# Mutations in a minibinder against a Microbacteriaceae DUF4365 domain-containing protein

The target is a DUF4365 domain-containing protein from Microbacteriaceae.

Target sequence: MTSSTRLPAAPQLDLSSEKGRYGVTYLDALVTASGYDMSETRPGADLLASDMTVTFPEGAVRIQVKTTSRYALAATNERLTYTAKQHWVDGWSVAMCPVYFVVVVVPDVSDWVEHAIDGTRMVDTAAFWSRVDPTSFSPQNMAVAALRSQRVDAAALLQWQQDLIDGYSA

Starting minibinder sequence: GGPRLVVLDRRDAAGRPVPLIFVADLDDPADRANIEFLARYLDENPEHVPSILERGRARVARWEARRR

A model of the two together, with the target as the first chain:
């Protein structure tokens, strides 16, 4: 050990960017594991609030993703509430497909990945969702929330796919 | 780019031509995929053309109102 040893360069991503990218990566893993595709609707958007597309054989749905370490997974409050941005609501109001608000809850430290002898895990991470009703927003009420009772899992993806199909016939 | 009015010509169950209008961004792969699937779906299910027309008109009205 010497003072002349070159130190590794600092990471390029700040914590806010790292958290946002990790949350999207977590969701991408879930979507991929179910056999579907997820992509960024417009690259270079808000790193903590990403506009993503999930593609099924019947077409695509839109999700607005928020990644946070401010909520605990063990907490009992049902709603993970945020103030929607006006440009979110503007886009949601004209979408030709279902839109979902998704909150990815990650730990408040950057040790999100555990490397154990029996495999690597994304630890203490879960995503929750709600379907957006674009008619519910007004200047007096811009609140949007994901629901702890609605976990993003394989059943949720089937529900999103069914919502898309139902929209074609309704 | 950006969202704009897009027309999809289809026929209802009686064979009558119906111009369906959407707000879509054709540079967005999701919007293209949805329009392409909808086109095939309505070819196979023309009884749904009137409800899609009505919902499309509502979306266009909201889009025009927000542009002010």

All structures and binding effects described here are computed, and none is measured.

## Aromatic residues of strand 2 and helix 1

The first design introduces F22Y into the starting binder. Relative to this parent, the best design so far, predicted affinity for the target decreases. F22, on the binder's second strand, packs against M96 in a target loop, a typical pairing of an aromatic ring with methionine. Tyrosine keeps the ring and adds a hydroxyl, but the modelled complex is too uncertain to show how that group is accommodated. The parent keeps F22.

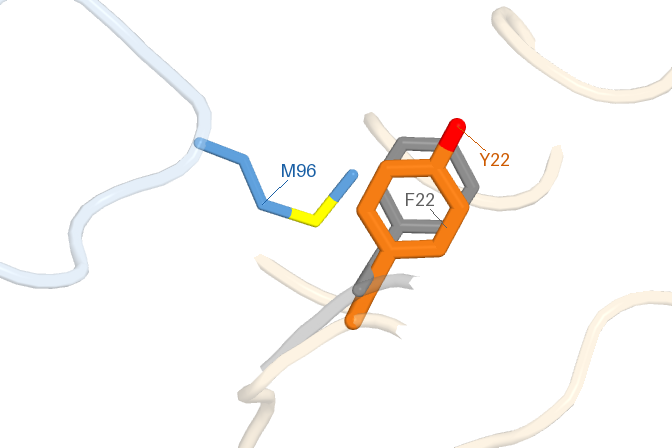
Binder mutation F22Y beside target M96, with the old side chain in gray, the new one in orange and target residues in blue. Each close-up shows one of several predicted models, with close polar atoms joined by dashes; the text follows the consensus of the predictions, so the two can differ.

Predicted affinity after Y41F is essentially unchanged. Y41, in the binder's first helix, lies against Y168 and S169 near the end of the target chain, and phenylalanine keeps these contacts. The ring appears to supply the useful packing, with little contribution from the hydroxyl. With no gain, the parent keeps Y41.

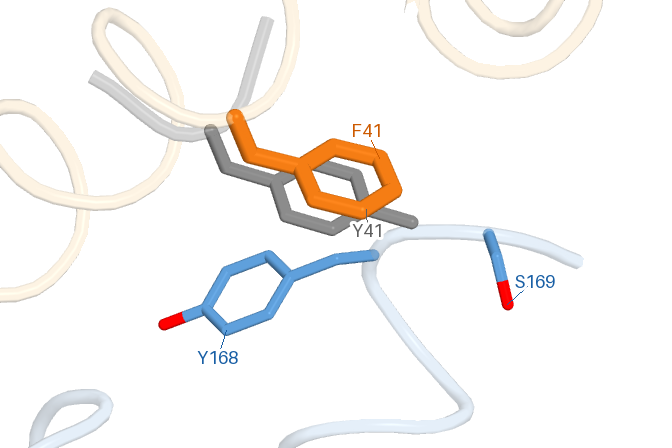
Binder mutation Y41F, shown with target Y168 and S169.

The F37Y variant is expected to bind about as strongly as the parent. One helical turn from position 41, the binder's F37 packs against target E58 and Y168. Tyrosine does the same and gains no hydrogen bond, which suggests that the site has room for a hydroxyl but no particular use for it. F37 is retained.

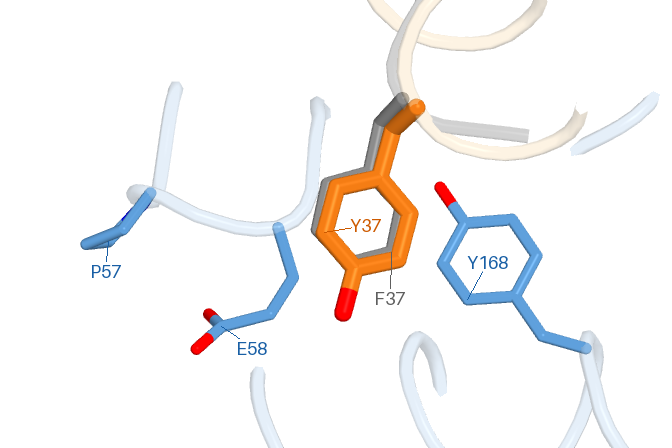
Binder mutation F37Y, shown with target P57, E58 and Y168.

## Target-facing side chains of the two helices

For binding to the target, R59F is predicted to be detrimental. R59, in the binder's second helix, packs against target V94 and M96. These hydrophobic partners might seem to invite phenylalanine, yet the variant has no reliable placement on the target. One possible reason is that a broad, rigid ring cannot fit where the slender, flexible arginine chain does.

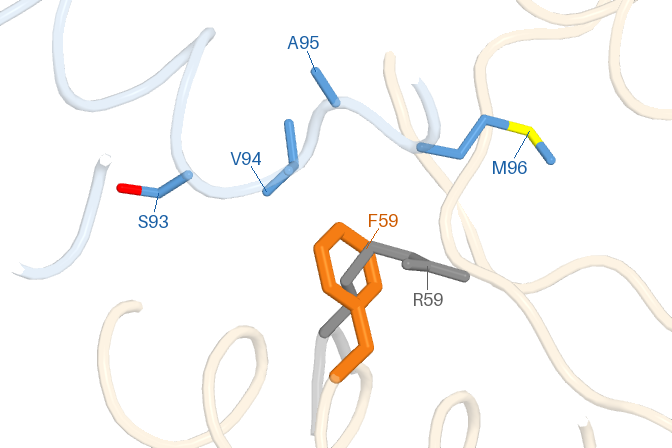
Binder mutation R59F, shown with target S93, V94, A95 and M96.

With A30Q introduced, the computed affinity of the binder falls. A30, early in helix 1, rests its methyl group against T53 on a target strand. The glutamine variant yields no dependable model of the complex, so its contacts are unknown. The binder may approach the target too closely here to admit a longer, polar side chain.

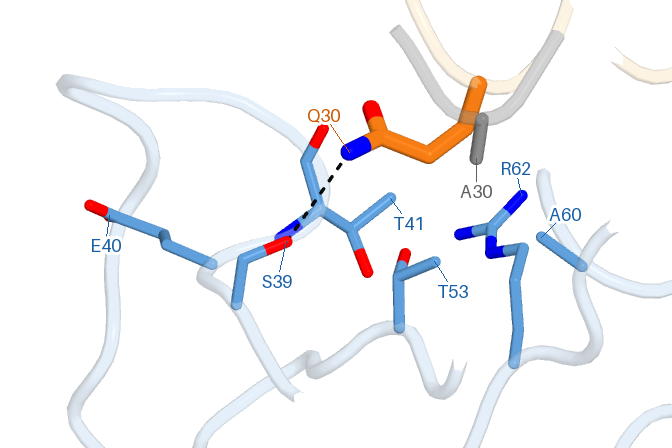
Binder mutation A30Q, shown with nearby target residues including T41, T53, A60 and R62.

R59S is predicted to leave binding about where it is in the parent. Serine gives up the arginine's packing on target V94 and M96 and instead forms a hydrogen bond to the V94 backbone. Elsewhere, binder R55 gains a hydrogen bond to the backbone of target M96, while binder N34 loses its packing on target G59 and M96, and binder I35 also loses M96. The gains and losses seem to cancel. Position 59 thus accepts a small polar residue more readily than an aromatic one, and the parent keeps R59.

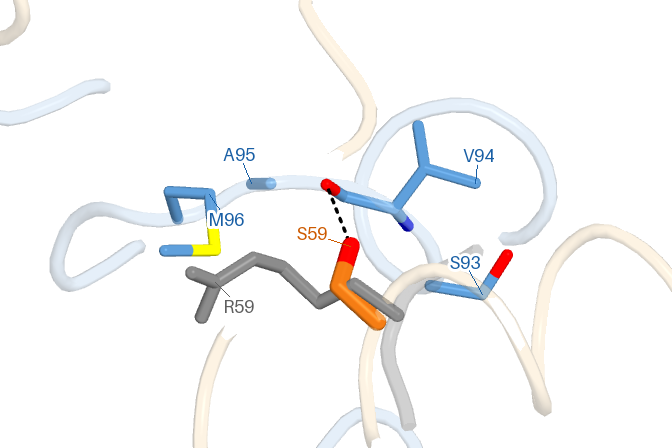
Binder mutation R59S, shown with target S93, V94, A95 and M96.

Following Y41V, modelled affinity decreases relative to the parent. The tyrosine ring covers target Y168 and S169, whereas the valine variant cannot be positioned on the target with confidence. Valine is short and branches close to the backbone, which also makes it a weak helix former. Since phenylalanine is tolerated here, loss of the ring is a likelier cause than loss of the hydroxyl.

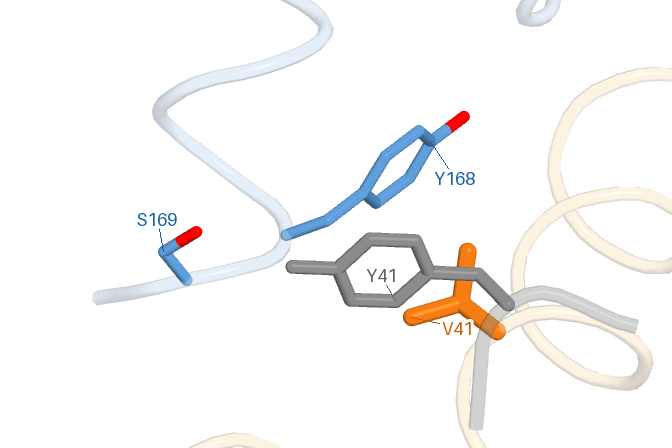
Binder mutation Y41V, shown with target Y168 and S169.

## Helix 2 and the loop before helix 1

Predicted affinity after R66Q is improved. R66, near the end of helix 2, packs against D90 in a target helix and forms a salt bridge with it. Glutamine gives up the salt bridge but keeps the packing, and it hydrogen bonds to the backbone of target D90 and to target S93. An exposed salt bridge often contributes little because water competes for both charges, so a neutral amide of suitable reach may serve this helix better. The R66Q design becomes the parent.

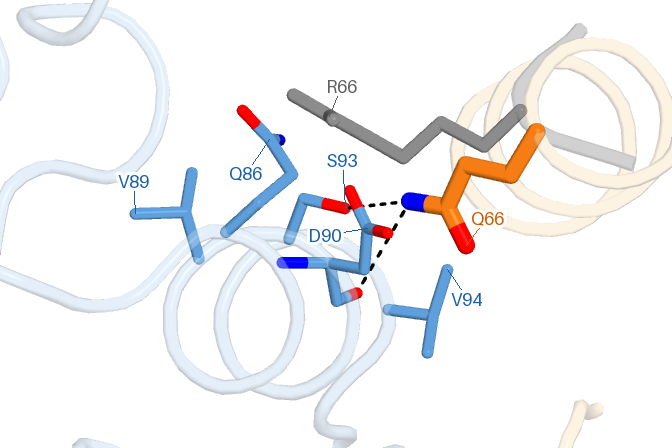
Binder mutation R66Q, shown with target Q86, V89, D90, S93 and V94.

The D27W variant is predicted to bind about as strongly as this new parent. D27 lies in the binder loop leading into helix 1 and makes no persistent contact with the target, and neither does the tryptophan. A large hydrophobic side chain seems to add nothing when it finds no surface to pack against. The mutation is not carried forward.

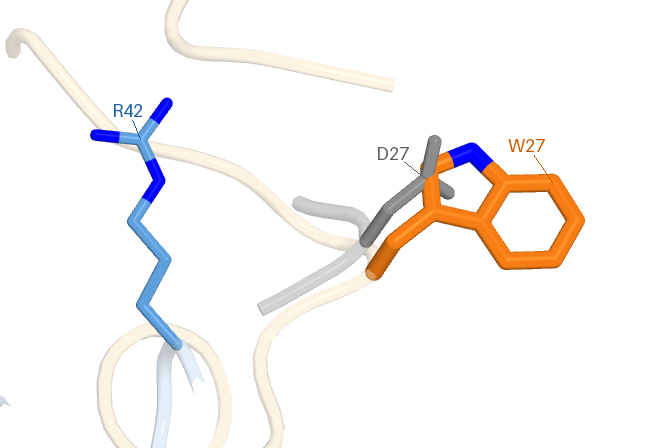
Binder mutation D27W, shown with target R42.

In terms of predicted binding, R55Q is neutral. R55, in helix 2, hydrogen bonds to the backbone of target G167 and packs against target A170. The shorter glutamine only grazes these residues. The arginine's contacts therefore appear dispensable in this parent, at least when another flexible polar residue takes its place. R55 is retained.

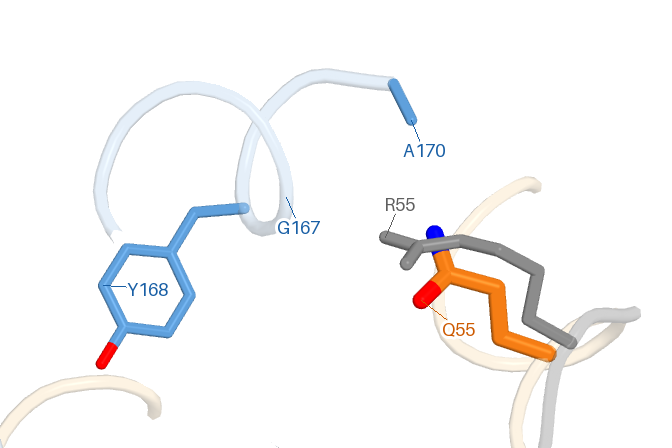
Binder mutation R55Q, shown with target G167, Y168 and A170.

With W63M introduced, predicted affinity falls. The indole of binder W63 packs against target V94, while methionine makes only marginal contact with it. Further along the interface, binder I52 loses its packing on target Y168, and binder R55 gains a hydrogen bond to the backbone of target A170. The broad tryptophan ring may both cover V94 and help set the position of helix 2, which a narrower side chain would do less well. The parent keeps W63.

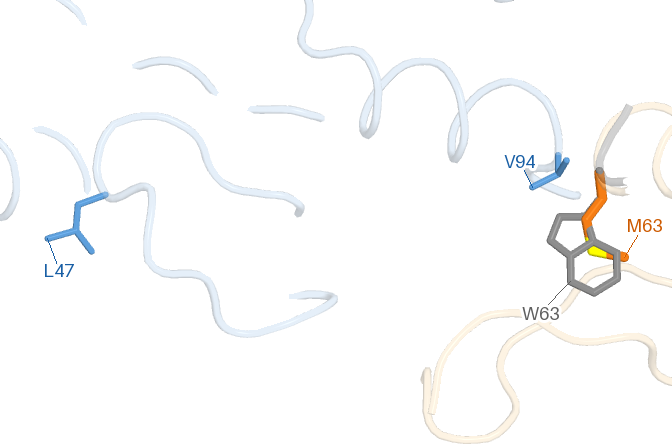
Binder mutation W63M, shown with target L47 and V94.

D25L is predicted to make a far poorer binder than the parent. D25 sits in the same binder loop as D27 and likewise has no lasting contact with the target, yet the leucine variant gives no trustworthy arrangement of the complex. The interface contacts do not explain this result. Aspartate often stabilizes turns by hydrogen bonding to nearby backbone, so D25 may help shape the binder itself.

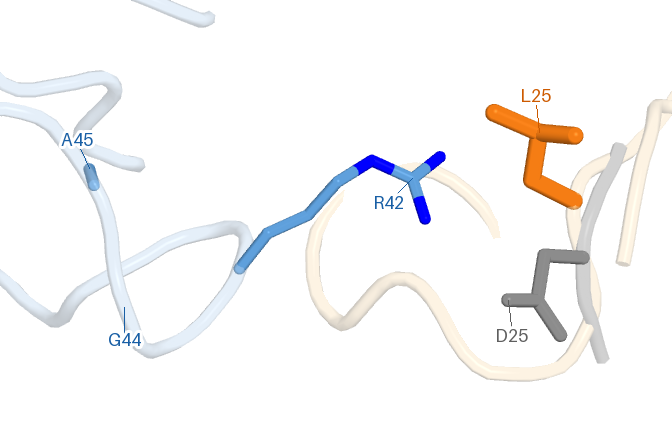
Binder mutation D25L, shown with target R42, G44 and A45.

## Strand 2 and helix 2

After F22M, computed affinity decreases relative to the parent. Methionine still packs against target M96, as phenylalanine does, but binder H48 loses its hydrogen bond to the backbone of target S169 elsewhere in the interface. A flexible chain may support the M96 contact less firmly than a flat ring. A ring is not the whole explanation, however, since F22Y also lowers predicted affinity in the starting binder. The mutation is dropped.

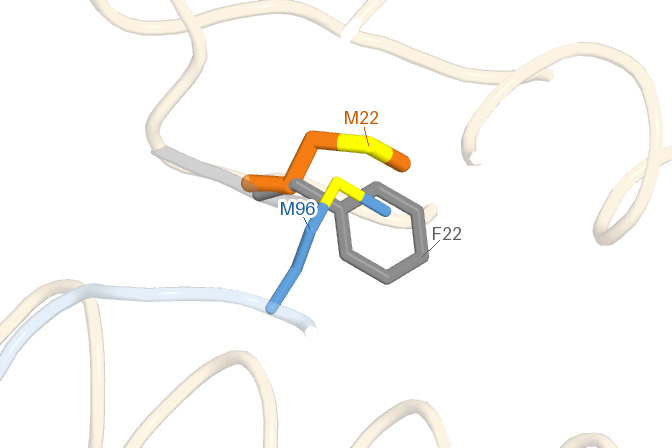
Binder mutation F22M, shown with target M96.

Predicted affinity after Q66S is sharply reduced. The parent's glutamine packs against target D90 and hydrogen bonds to its backbone and to target S93. Serine keeps only a glancing contact with D90, and binder I52 also loses its packing on target Y168. Serine can form hydrogen bonds but is apparently too short to do so here. Together with R66Q, this suggests that position 66 needs both length and a suitable polar tip, and Q66 stays.

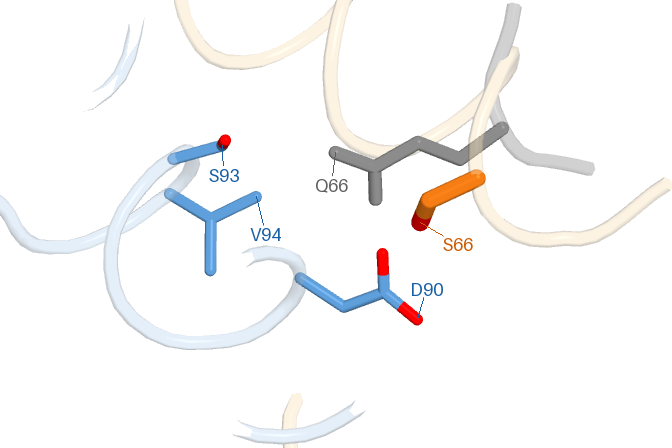
Binder mutation Q66S, shown with target D90, S93 and V94.

The I52H variant is predicted to bind more strongly than the parent. I52, in helix 2, offers target Y168 only hydrophobic packing. Histidine keeps that packing and adds a hydrogen bond to the Y168 backbone. Backbone carbonyls at the end of a helix often lack partners within their own chain, which may explain why a ring that can also donate a hydrogen bond suits this site. The design, carrying I52H+R66Q, becomes the parent.

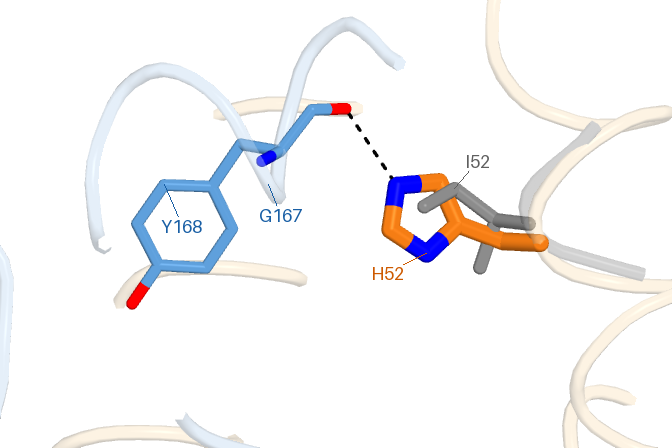
Binder mutation I52H, shown with target G167 and Y168.

## Around target Y168 and M96

As far as binding the target goes, R55F is predicted to be strongly detrimental. In the parent, R55 hydrogen bonds to the backbone of target G167. Phenylalanine cannot form this bond, and the position of the variant on the target is left unresolved. Loss of the bond is unlikely to be the sole cause, because glutamine gives it up without penalty in the previous parent. More plausibly, a rigid nonpolar ring fits badly beside the polar end of the target helix. R55 remains.

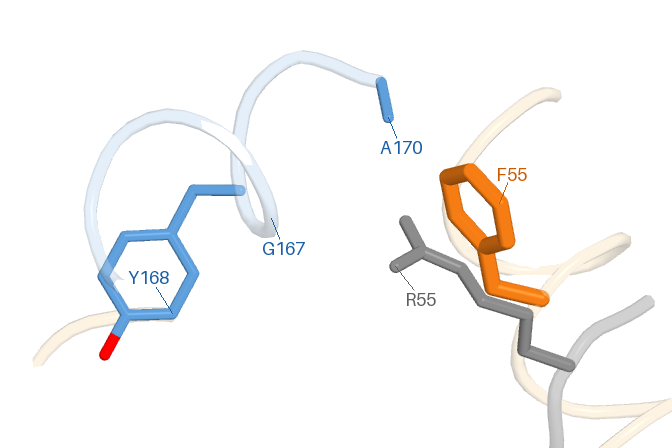
Binder mutation R55F, shown with target G167, Y168 and A170.

With Y41L introduced, modelled affinity falls steeply. Leucine still packs against target Y168 but loses the contact that tyrosine makes with target S169. Unlike valine, leucine is well suited to a helix, so helix preference alone cannot account for the results at this position. The phenylalanine, valine and leucine variants together point to a need for the reach and flat face of an aromatic ring. The parent keeps Y41.

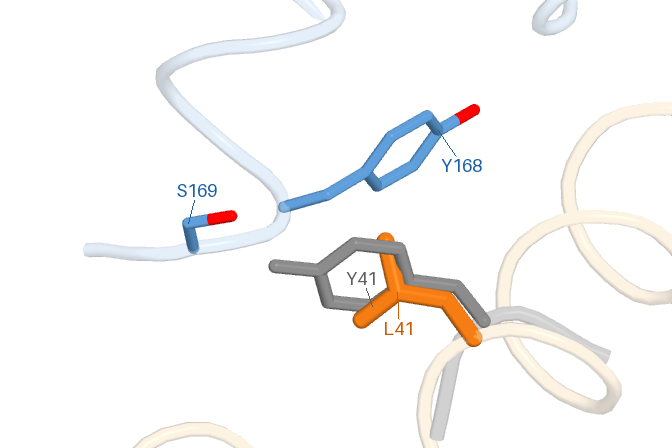
Binder mutation Y41L, shown with target Y168 and S169.

L38R is expected to leave the binder much weaker than the parent. L38, in helix 1, packs against target Y168. Arginine keeps this contact and adds a hydrogen bond to the backbone of target M96, while binder D31 gains packing on M96. However, binder H52 loses both its hydrogen bond and its packing with target Y168, and binder W63 no longer packs on target V94. A long, charged side chain in this largely hydrophobic area appears to displace helix 2, at a cost that outweighs the new contacts. L38 is retained.

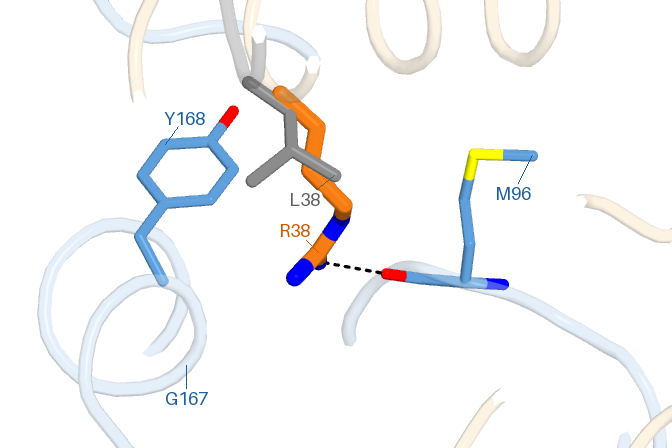
Binder mutation L38R, shown with target M96, G167 and Y168.

When F22Y is introduced into the I52H+R66Q parent, predicted affinity increases. Tyrosine packs against target M96 just as phenylalanine does, with no new hydrogen bond to the target, so the contacts do not explain the gain. The same mutation is unfavorable in the starting binder. The intervening mutations may settle the complex in a way that accommodates tyrosine, although the effect cannot be assigned to either one, and the reversal may partly reflect uncertainty in the predictions. F22Y is carried forward.

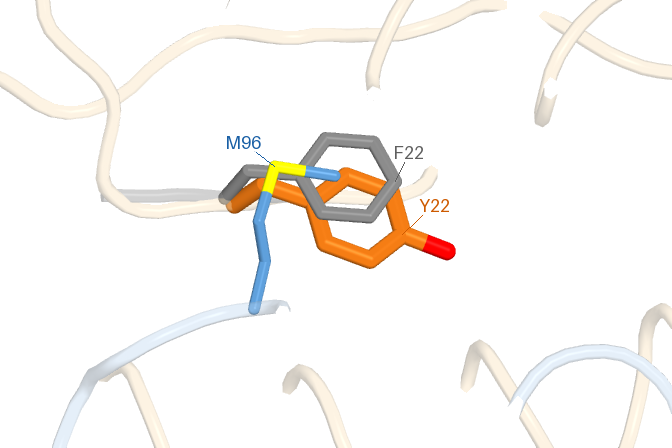
Binder mutation F22Y in the I52H+R66Q parent, shown with target M96.

## The resulting interface

The best design overall is F22Y+I52H+R66Q. It is predicted to bind far more strongly than the starting binder, and its interface is modelled with confidence.

Final minibinder sequence: GGPRLVVLDRRDAAGRPVPLIYVADLDDPADRANIEFLARYLDENPEHVPSHLERGRARVARWEAQRR

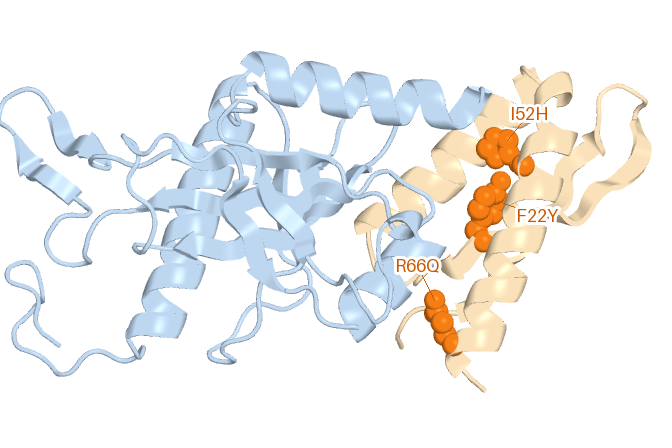
The whole final complex, with the target in pale blue, the binder in pale orange and the side chains changed by F22Y+I52H+R66Q as orange spheres.

The predictions favor a binder that surrounds target Y168 with rings and hydrophobic side chains while hydrogen bonding to the nearby backbone. On the binder, this means phenylalanine or tyrosine at 37 and 41, leucine rather than arginine at 38, and histidine at 52. Binder H48, S51 and R55 add hydrogen bonds to the backbone of target S169, A170 and G167, respectively.

Along target D90 to M96, the predictions favor tryptophan at binder position 63 to cover V94, and glutamine at 66 to reach D90 and S93. An aromatic residue at 22 packs on M96, with tyrosine preferred only in the I52H+R66Q background. On the target's strands, binder A30 rests against T53, N34 hydrogen bonds to the A60 backbone, and D28 and D31 form salt bridges with target R62. Of these binder positions only 30 is varied, so the contribution of the others is untested.

The predictions disfavor phenylalanine at binder positions 55 and 59, where smaller polar residues are tolerated, as well as aliphatic residues at 41, methionine at 22 or 63, serine at 66 and glutamine at 30. They also favor keeping the binder's D25, even though it makes no steady contact with the target.